Substitutions in a nanobody against a Hydrogenophaga TonB family protein

Target, a TonB family protein from Hydrogenophaga (possibly a single domain of it): MKAITVVAPDYPKWISKVHSGSVLIRFTINPLGLVTGVTPRPDDNPELVRLMTEALETWRFEPPLRDGKPTSVRMNLPFRFAVQ

Starting binder, a 125-residue nanobody (VHH): QVQLQESGGGLVQPGGSLRLSCAASGFVDRILAVGWFRQAPGKEREFVAASLLLLGRTNYADSVKGRFTISTDNAKNTVYLQMNSLNSGDTAVYYCAASRELTFKATRESDYDYWGQGTQVTVSS

Computed backbone of the complex, before any changes:
């Protein structure tokens, strides 16, 4: 499964000096390749979560297949926001 | 947790080709980015190439674009760097790097947690 459209979060240098680190985000890629069900951990940095969620909601993936049929895939991915 | 070992370095003439390998072992199922860096004598280590595995993207330093190709073989847990049209400016120790977290450029050392020991590439006539 591969991403078709990926937009990076809007993470400018001035935010990176105040907010940095990793966030773990769960989300679903539905049978159309769209992102749904974005669920962060409660204790992750809320500003980084907001930035990543806004980007993720615009992402597109190749429609996932199971045995050749459209399906949904649950993702649980860590995202790194490094100081710039 | 992740161990990386580079191989394939050596002495090559200008204009020649070389393929570096980086074998990954340990907890490799969660590697999300891989990259190559290099360090010439007396210089800072610099970015060469990266592959963002889930995102299907590759990035290259301007100095190697069109000459170098990063690739992976998931069955062997191995990352490759194919280097063509080598010149003396490519002489360096080459390092493989990996991250278990997604990044969007993967061009900085701080984007990677795991590093190999390096393999020497020398381009000399």
């Amino acid at each position: 499964m591969k991403a078709i459209t990926v937009v990076a979060p809007d993470y400018p240098k001035w935010i990176s000096k105040v907010h940095s680190g990793s966030v773990l985000i769960r989300f679903t890629i539905n049978p159309l390749g769209l992102v749904t069900g974005v669920t962060p951990r409660p204790d992750d940095n809320p500003e980084l979560v907001r930035l990543m969620t806004e980007a993720l909601e615009t992402w597109r993936f190749e429609p996932p297949l199971r045995d050749g049929k459209p399906t949904s895939v649950r993702m649980n991915l860590p995202f790194r926001f490094a100081v710039q | 947790q992740v161990q990386l070992q580079e191989s394939g370095g050596g002495l090559v003439q200008p204009g020649g080709s070389l393929r570096l390998s980086c074998a990954a072992s340990g907890f490799v199922d969660r590697i999300l980015a891989v990259g190559w860096f290099r360090q010439a004598p007396g210089k800072e280590r610099e970015f060469v190439a990266a592959s963002l595995l889930l995102l299907g993207r590759t990035n290259y330093a301007d100095s190697v674009k069109g000459r170098f190709t990063i690739s992976t073989d998931n069955a062997k847990n191995t990352v490759y760097l194919q280097m063509n049209s080598l010149n003396s400016g490519d002489t360096a120790v080459y390092y493989c790097a990996a991250s278990r977290e997604l990044t969007f450029k993967a061009t900085r050392e701080s984007d990677y947690d795991y590093w190999g020991q390096g393999t020497q590439v020398t381009v000399s006539s």

The site includes the target strand from L77 to F81, the tail that follows it, nearby S22, and a nonpolar patch around V6, A8, P9, M52 and W59. The binder meets it mainly through CDR3, while in CDR2, L55 rests against target V6 and W59 and R57 hydrogen-bonds to the V6 backbone. Numbering is sequential along each chain and follows no antibody scheme.

All structures and changes in binding here come from computation, not measurement. Each candidate is one substitution in the parent, the best binder so far.

The D113G candidate will presumably bind more weakly than the parent. Binder D113, in CDR3, forms a salt bridge with target R80, which glycine cannot replace. Binder E101 also loses its bridge to R80, and binder L102 its contact with target L77, suggesting that the disturbance spreads along the loop.

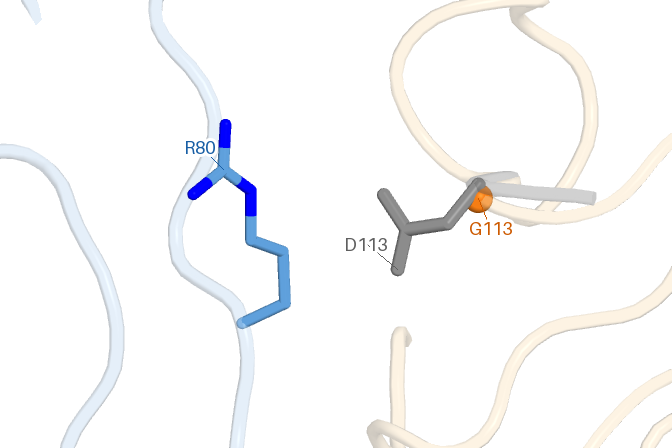
D113G beside target R80, with the old side chain in gray, the new residue in orange and the target in blue. Throughout, dashed lines are the polar contacts of just the one model drawn; the text counts only contacts that most of the models share.

The predicted effect of S110D is reduced target engagement. This CDR3 position hydrogen-bonds to target R80 through its backbone, and aspartate keeps that bond. The losses are elsewhere, between binder R57 and target V6 and between binder R108 and target Q84, so the local contacts do not explain the decline.

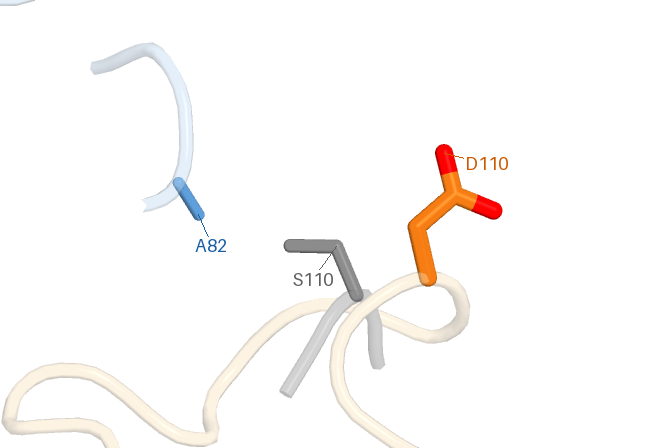
S110D shown with target A82.

For R108P, the binding outlook is likely neutral. The CDR3 arginine lies against target Q84, whereas proline only grazes target V83. That contact with the tail seems dispensable, and the parent stays.

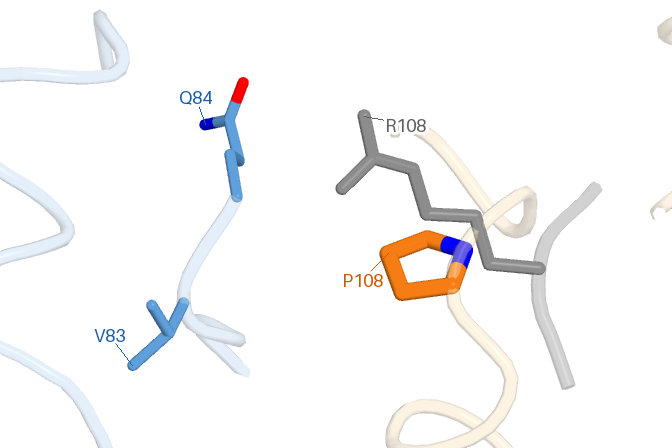
R108P shown with target V83 and Q84.

Swapping in D113Q is expected to leave a weaker binder. Glutamine is polar but uncharged, and no stable contact replaces the salt bridge to target R80. Binder L32 in CDR1 gains contact with target L77 while binder R108 leaves target Q84, an exchange that apparently does not compensate.

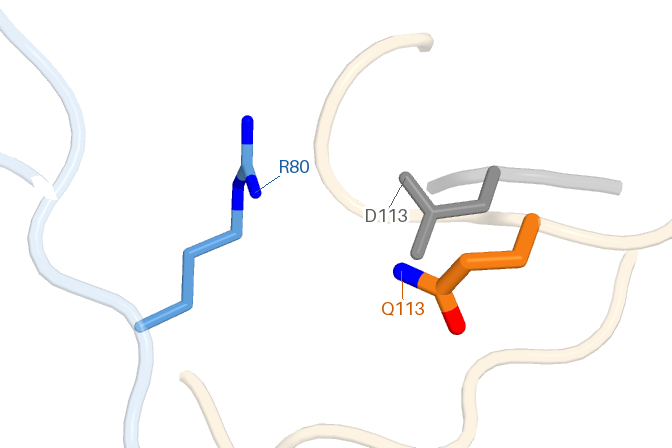
D113Q shown with target R80.

With F104Y, predicted binding is severely compromised. Binder F104, in CDR3, sits among target A8, P9, M52, W59 and F79, and the tyrosine candidate cannot be placed reliably on the target. This nonpolar pocket plausibly has neither room nor a partner for the added hydroxyl.

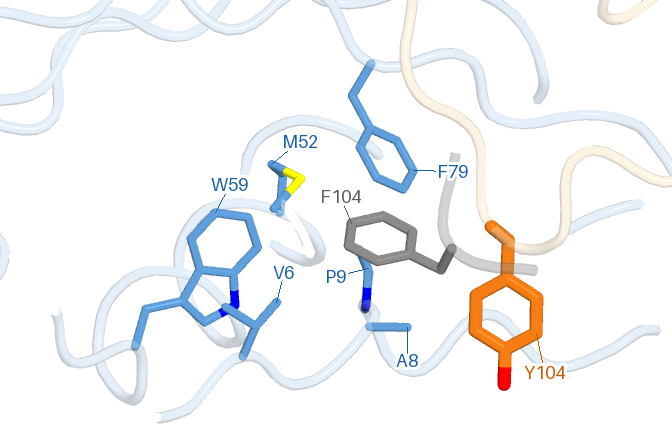
F104Y shown with target V6, A8, P9, M52, W59 and F79.

The L102N candidate is predicted to bind far more weakly than the parent. The CDR3 leucine nestles against target L77 and F79, and its backbone pairs with that of target P78 and R80. Asparagine yields no dependable model of the complex, perhaps because the backbone pairing needs a hydrophobic side chain to hold it in place.

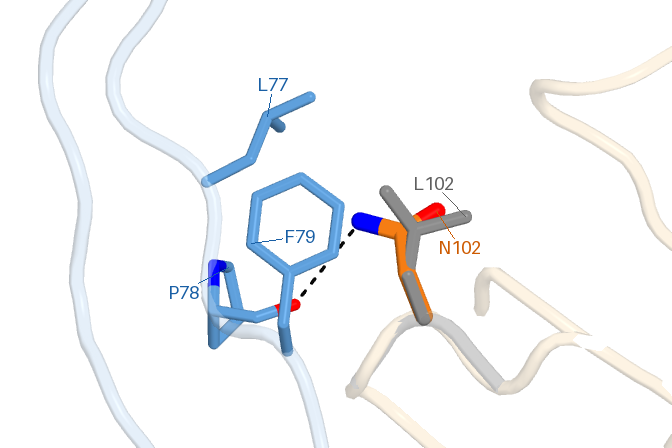
L102N shown with target L77, P78 and F79.

The predicted effect of T103S is improved target engagement. Threonine and serine both just brush target R80, so the contacts do not account for the gain. Removing the branching methyl may let CDR3 settle more easily between its L102 and F104 anchors. This candidate becomes the parent.

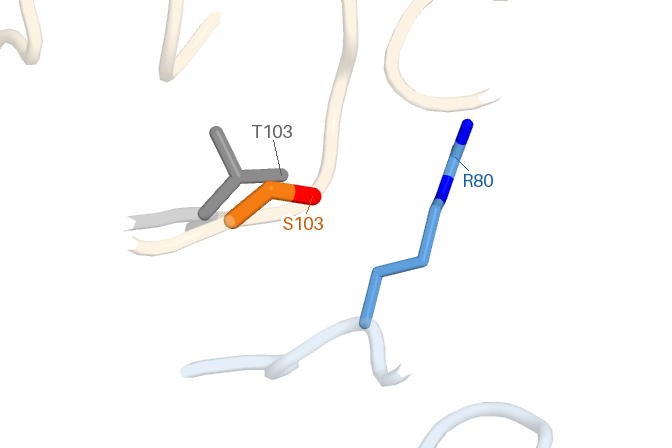
T103S shown with target R80.

For Y112K, the computed binding outlook is neutral. The CDR3 tyrosine only skims target R80, and lysine finds no lasting partner. Binder F104 and D111 gain contact with target V6 and R80 respectively, while binder R57 loses its packing against V6 and binder S99 its hydrogen bond to R80. These shifts may offset one another, and Y112 stays.

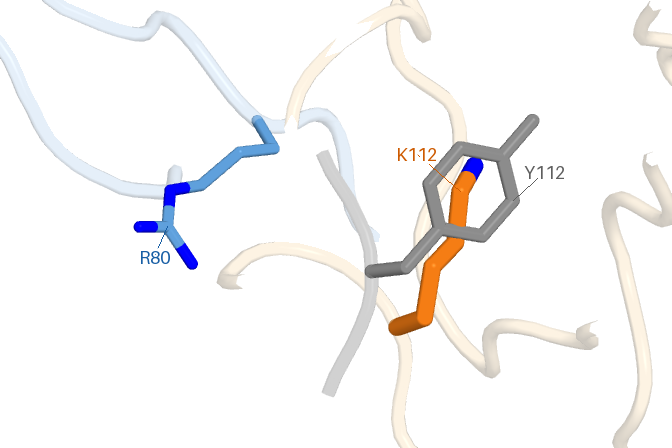
Y112K shown with target R80.

Swapping in E101K is expected to leave a much weaker binder. Binder E101, in CDR3, hydrogen-bonds to target S22, lies along target P78 and R80, and forms a salt bridge with that arginine. The lysine candidate has no convincing bound arrangement, probably because it sets one positive charge against another.

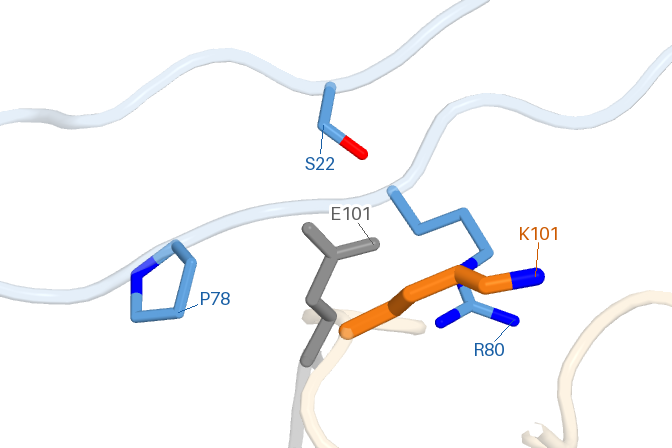
E101K laid onto the parent's pose, with target S22, P78 and R80.

With R108Q, predicted binding is about unchanged. Glutamine trades the arginine's packing against target Q84 for light contact with target V83 and Q84. As with proline, the position looks tolerant, and the substitution is not carried forward.

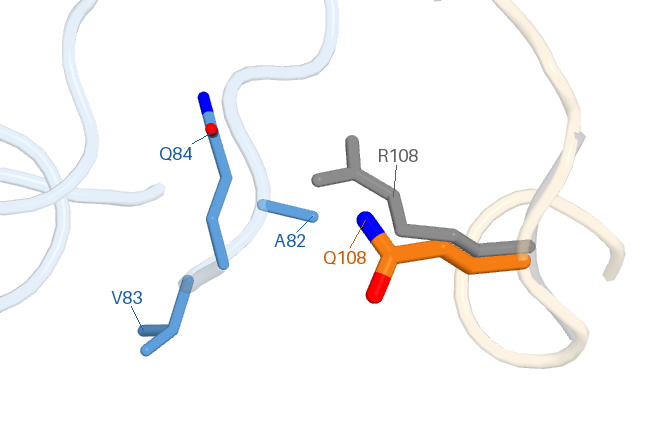
R108Q shown with target A82, V83 and Q84.

The S103Q candidate is predicted to bind far more weakly than the parent. Like serine, glutamine makes only marginal contact with target R80, but binder S99 and the backbone of binder D111 both lose their hydrogen bonds to that arginine. With serine also preferred to threonine, this suggests that bulk at 103 disturbs the loop around R80.

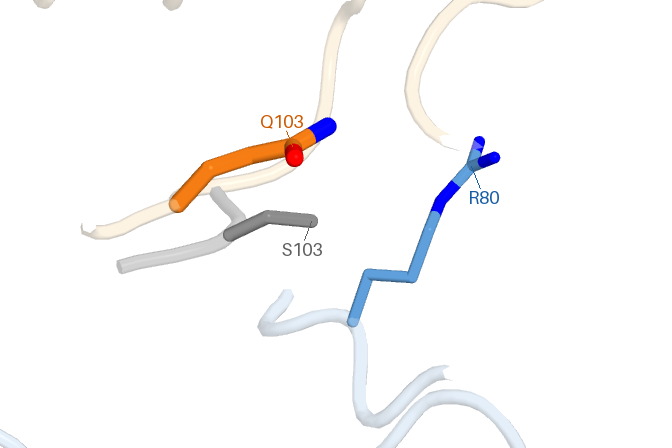
S103Q shown with target R80.

The modelled effect of S99A is reduced target engagement. Alanine lacks the hydroxyl of this CDR3 serine, and the hydrogen bond to target R80 disappears, while binder F104 gains contact with target V6. Y112K loses the same bond without penalty, so the serine may also help shape the loop.

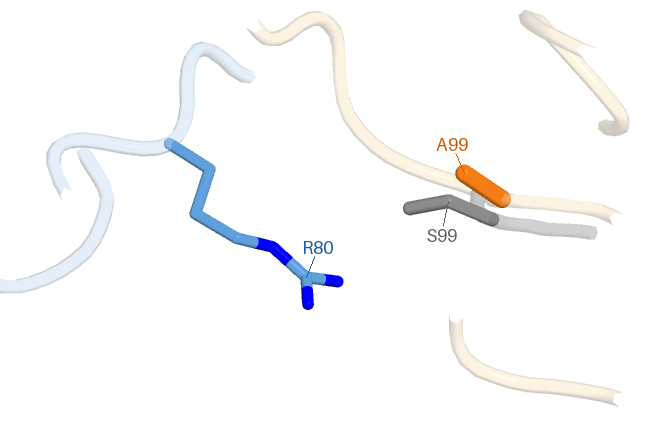
S99A shown with target R80.

For Y112N, the predicted binding outlook is neutral. Asparagine gives up the tyrosine's faint contact with target R80. Binder D111 gains a salt bridge to R80 as binder S99 loses its hydrogen bond, possibly an even trade. Neither replacement points to an important role for Y112, and the parent stays.

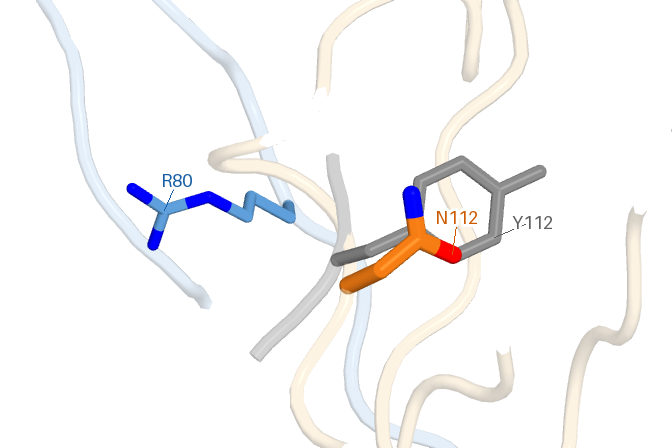
Y112N shown with target R80.

Swapping in E101Q is expected to leave a much weaker binder. Glutamine keeps the hydrogen bond to target S22 and the packing against target P78 and R80, but the salt bridge becomes a hydrogen bond. Elsewhere, binder L54 gains a backbone bond with target A3, and binder L32 leaves target P78. With so much local contact preserved, the negative charge appears to be what matters, consistent with E101K.

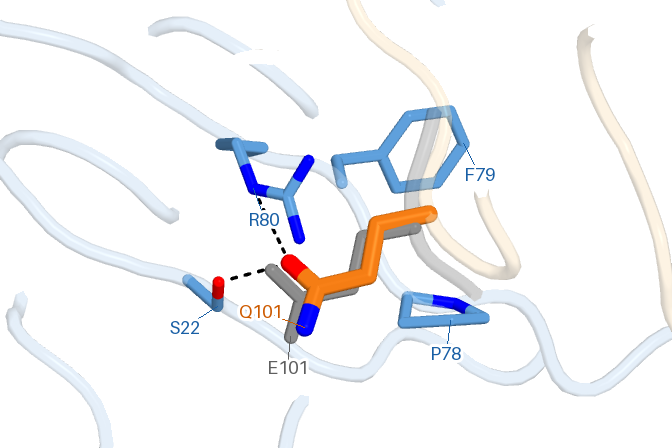
E101Q shown with target S22, P78, F79 and R80.

With D113S, predicted binding is severely compromised. Serine holds no stable contact, and target R80 loses both this salt bridge and its hydrogen bonds with binder S99 and D111. Glycine, glutamine and serine all fall short of aspartate, which points to a need for the charge here too.

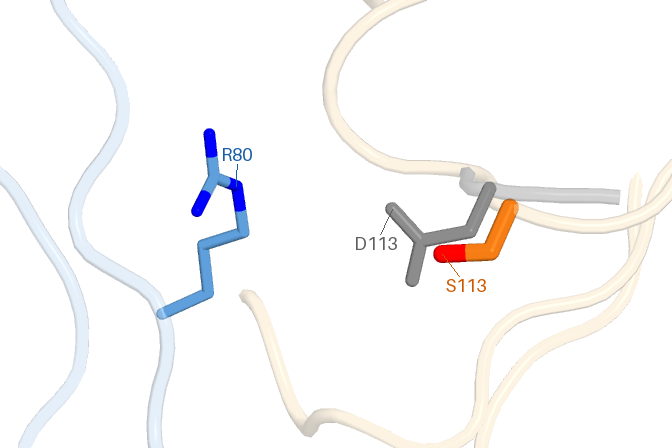
D113S shown with target R80.

The D111V candidate is predicted to bind more strongly than the parent. This CDR3 position keeps its backbone hydrogen bond to target R80, and valine adds packing against the arginine. Binder F104 and K105 gain contact with target V6 and Q84 respectively, while binder S99 loses its bond to R80. Because the backbone supplies the polar contact at 111, a nonpolar side chain may be more useful than another acid. D111V joins T103S in the parent.

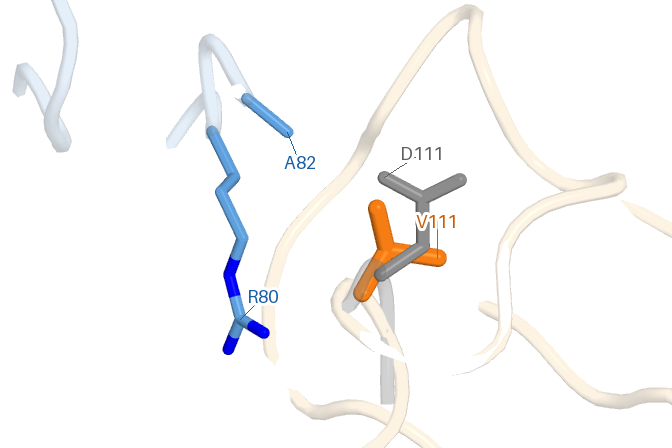
D111V shown with target R80 and A82.

The predicted effect of K105Q is greatly improved target engagement. The CDR3 lysine rests against target Q84 and hydrogen-bonds to it. Glutamine gives up that bond but stays against Q84, reaches target Y11 and hydrogen-bonds to the backbone of target A82. A neutral amide, able to both donate and accept, may suit this stretch of backbone better. Binder S103 also closes on target R80, while binder R108 and V111 lose their packing against Q84 and R80 respectively. The substitution is kept.

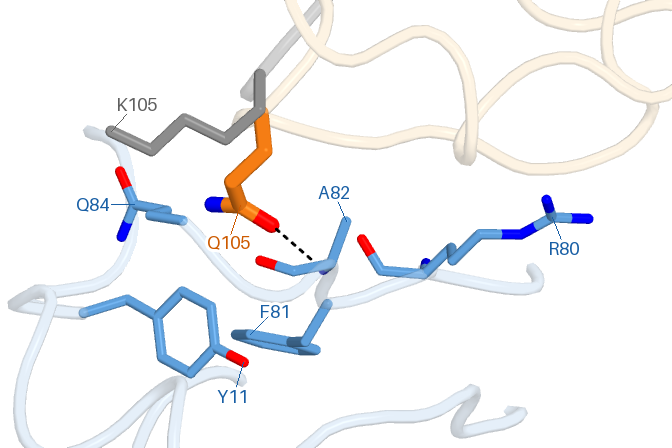
K105Q shown with target Y11, R80, F81, A82 and Q84.

The best design is T103S/K105Q/D111V, with a confidently modelled interface and far better predicted binding than the start: QVQLQESGGGLVQPGGSLRLSCAASGFVDRILAVGWFRQAPGKEREFVAASLLLLGRTNYADSVKGRFTISTDNAKNTVYLQMNSLNSGDTAVYYCAASRELSFQATRESVYDYWGQGTQVTVSS

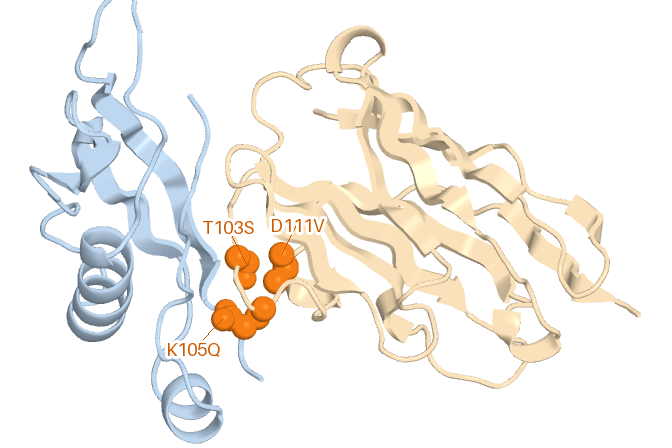
The final complex, with the target in pale blue, the binder in pale orange and the side chains of T103S/K105Q/D111V as orange spheres.

The predictions favor a binder whose CDR3 surrounds target R80, with acidic side chains at 101 and 113 and backbone hydrogen bonds from 110 and 111. They also favor nonpolar anchors: binder L102 against target L77 and F79, and binder F104 against target V6, A8, P9 and W59. Binder L55 and R57 keep their CDR2 contacts in the final design, though no candidate varies them.

Around that core, the preferred binder residues are serine at 99 and 103, valine at 111, and glutamine at 105 to reach target Y11 and the tail. Positions 108 and 112 accept the replacements tried without benefit. The predictions argue against neutralizing either key acid, reversing the charge at 101, adding polarity at 102 or 104, enlarging 103, or placing an extra acid at 110.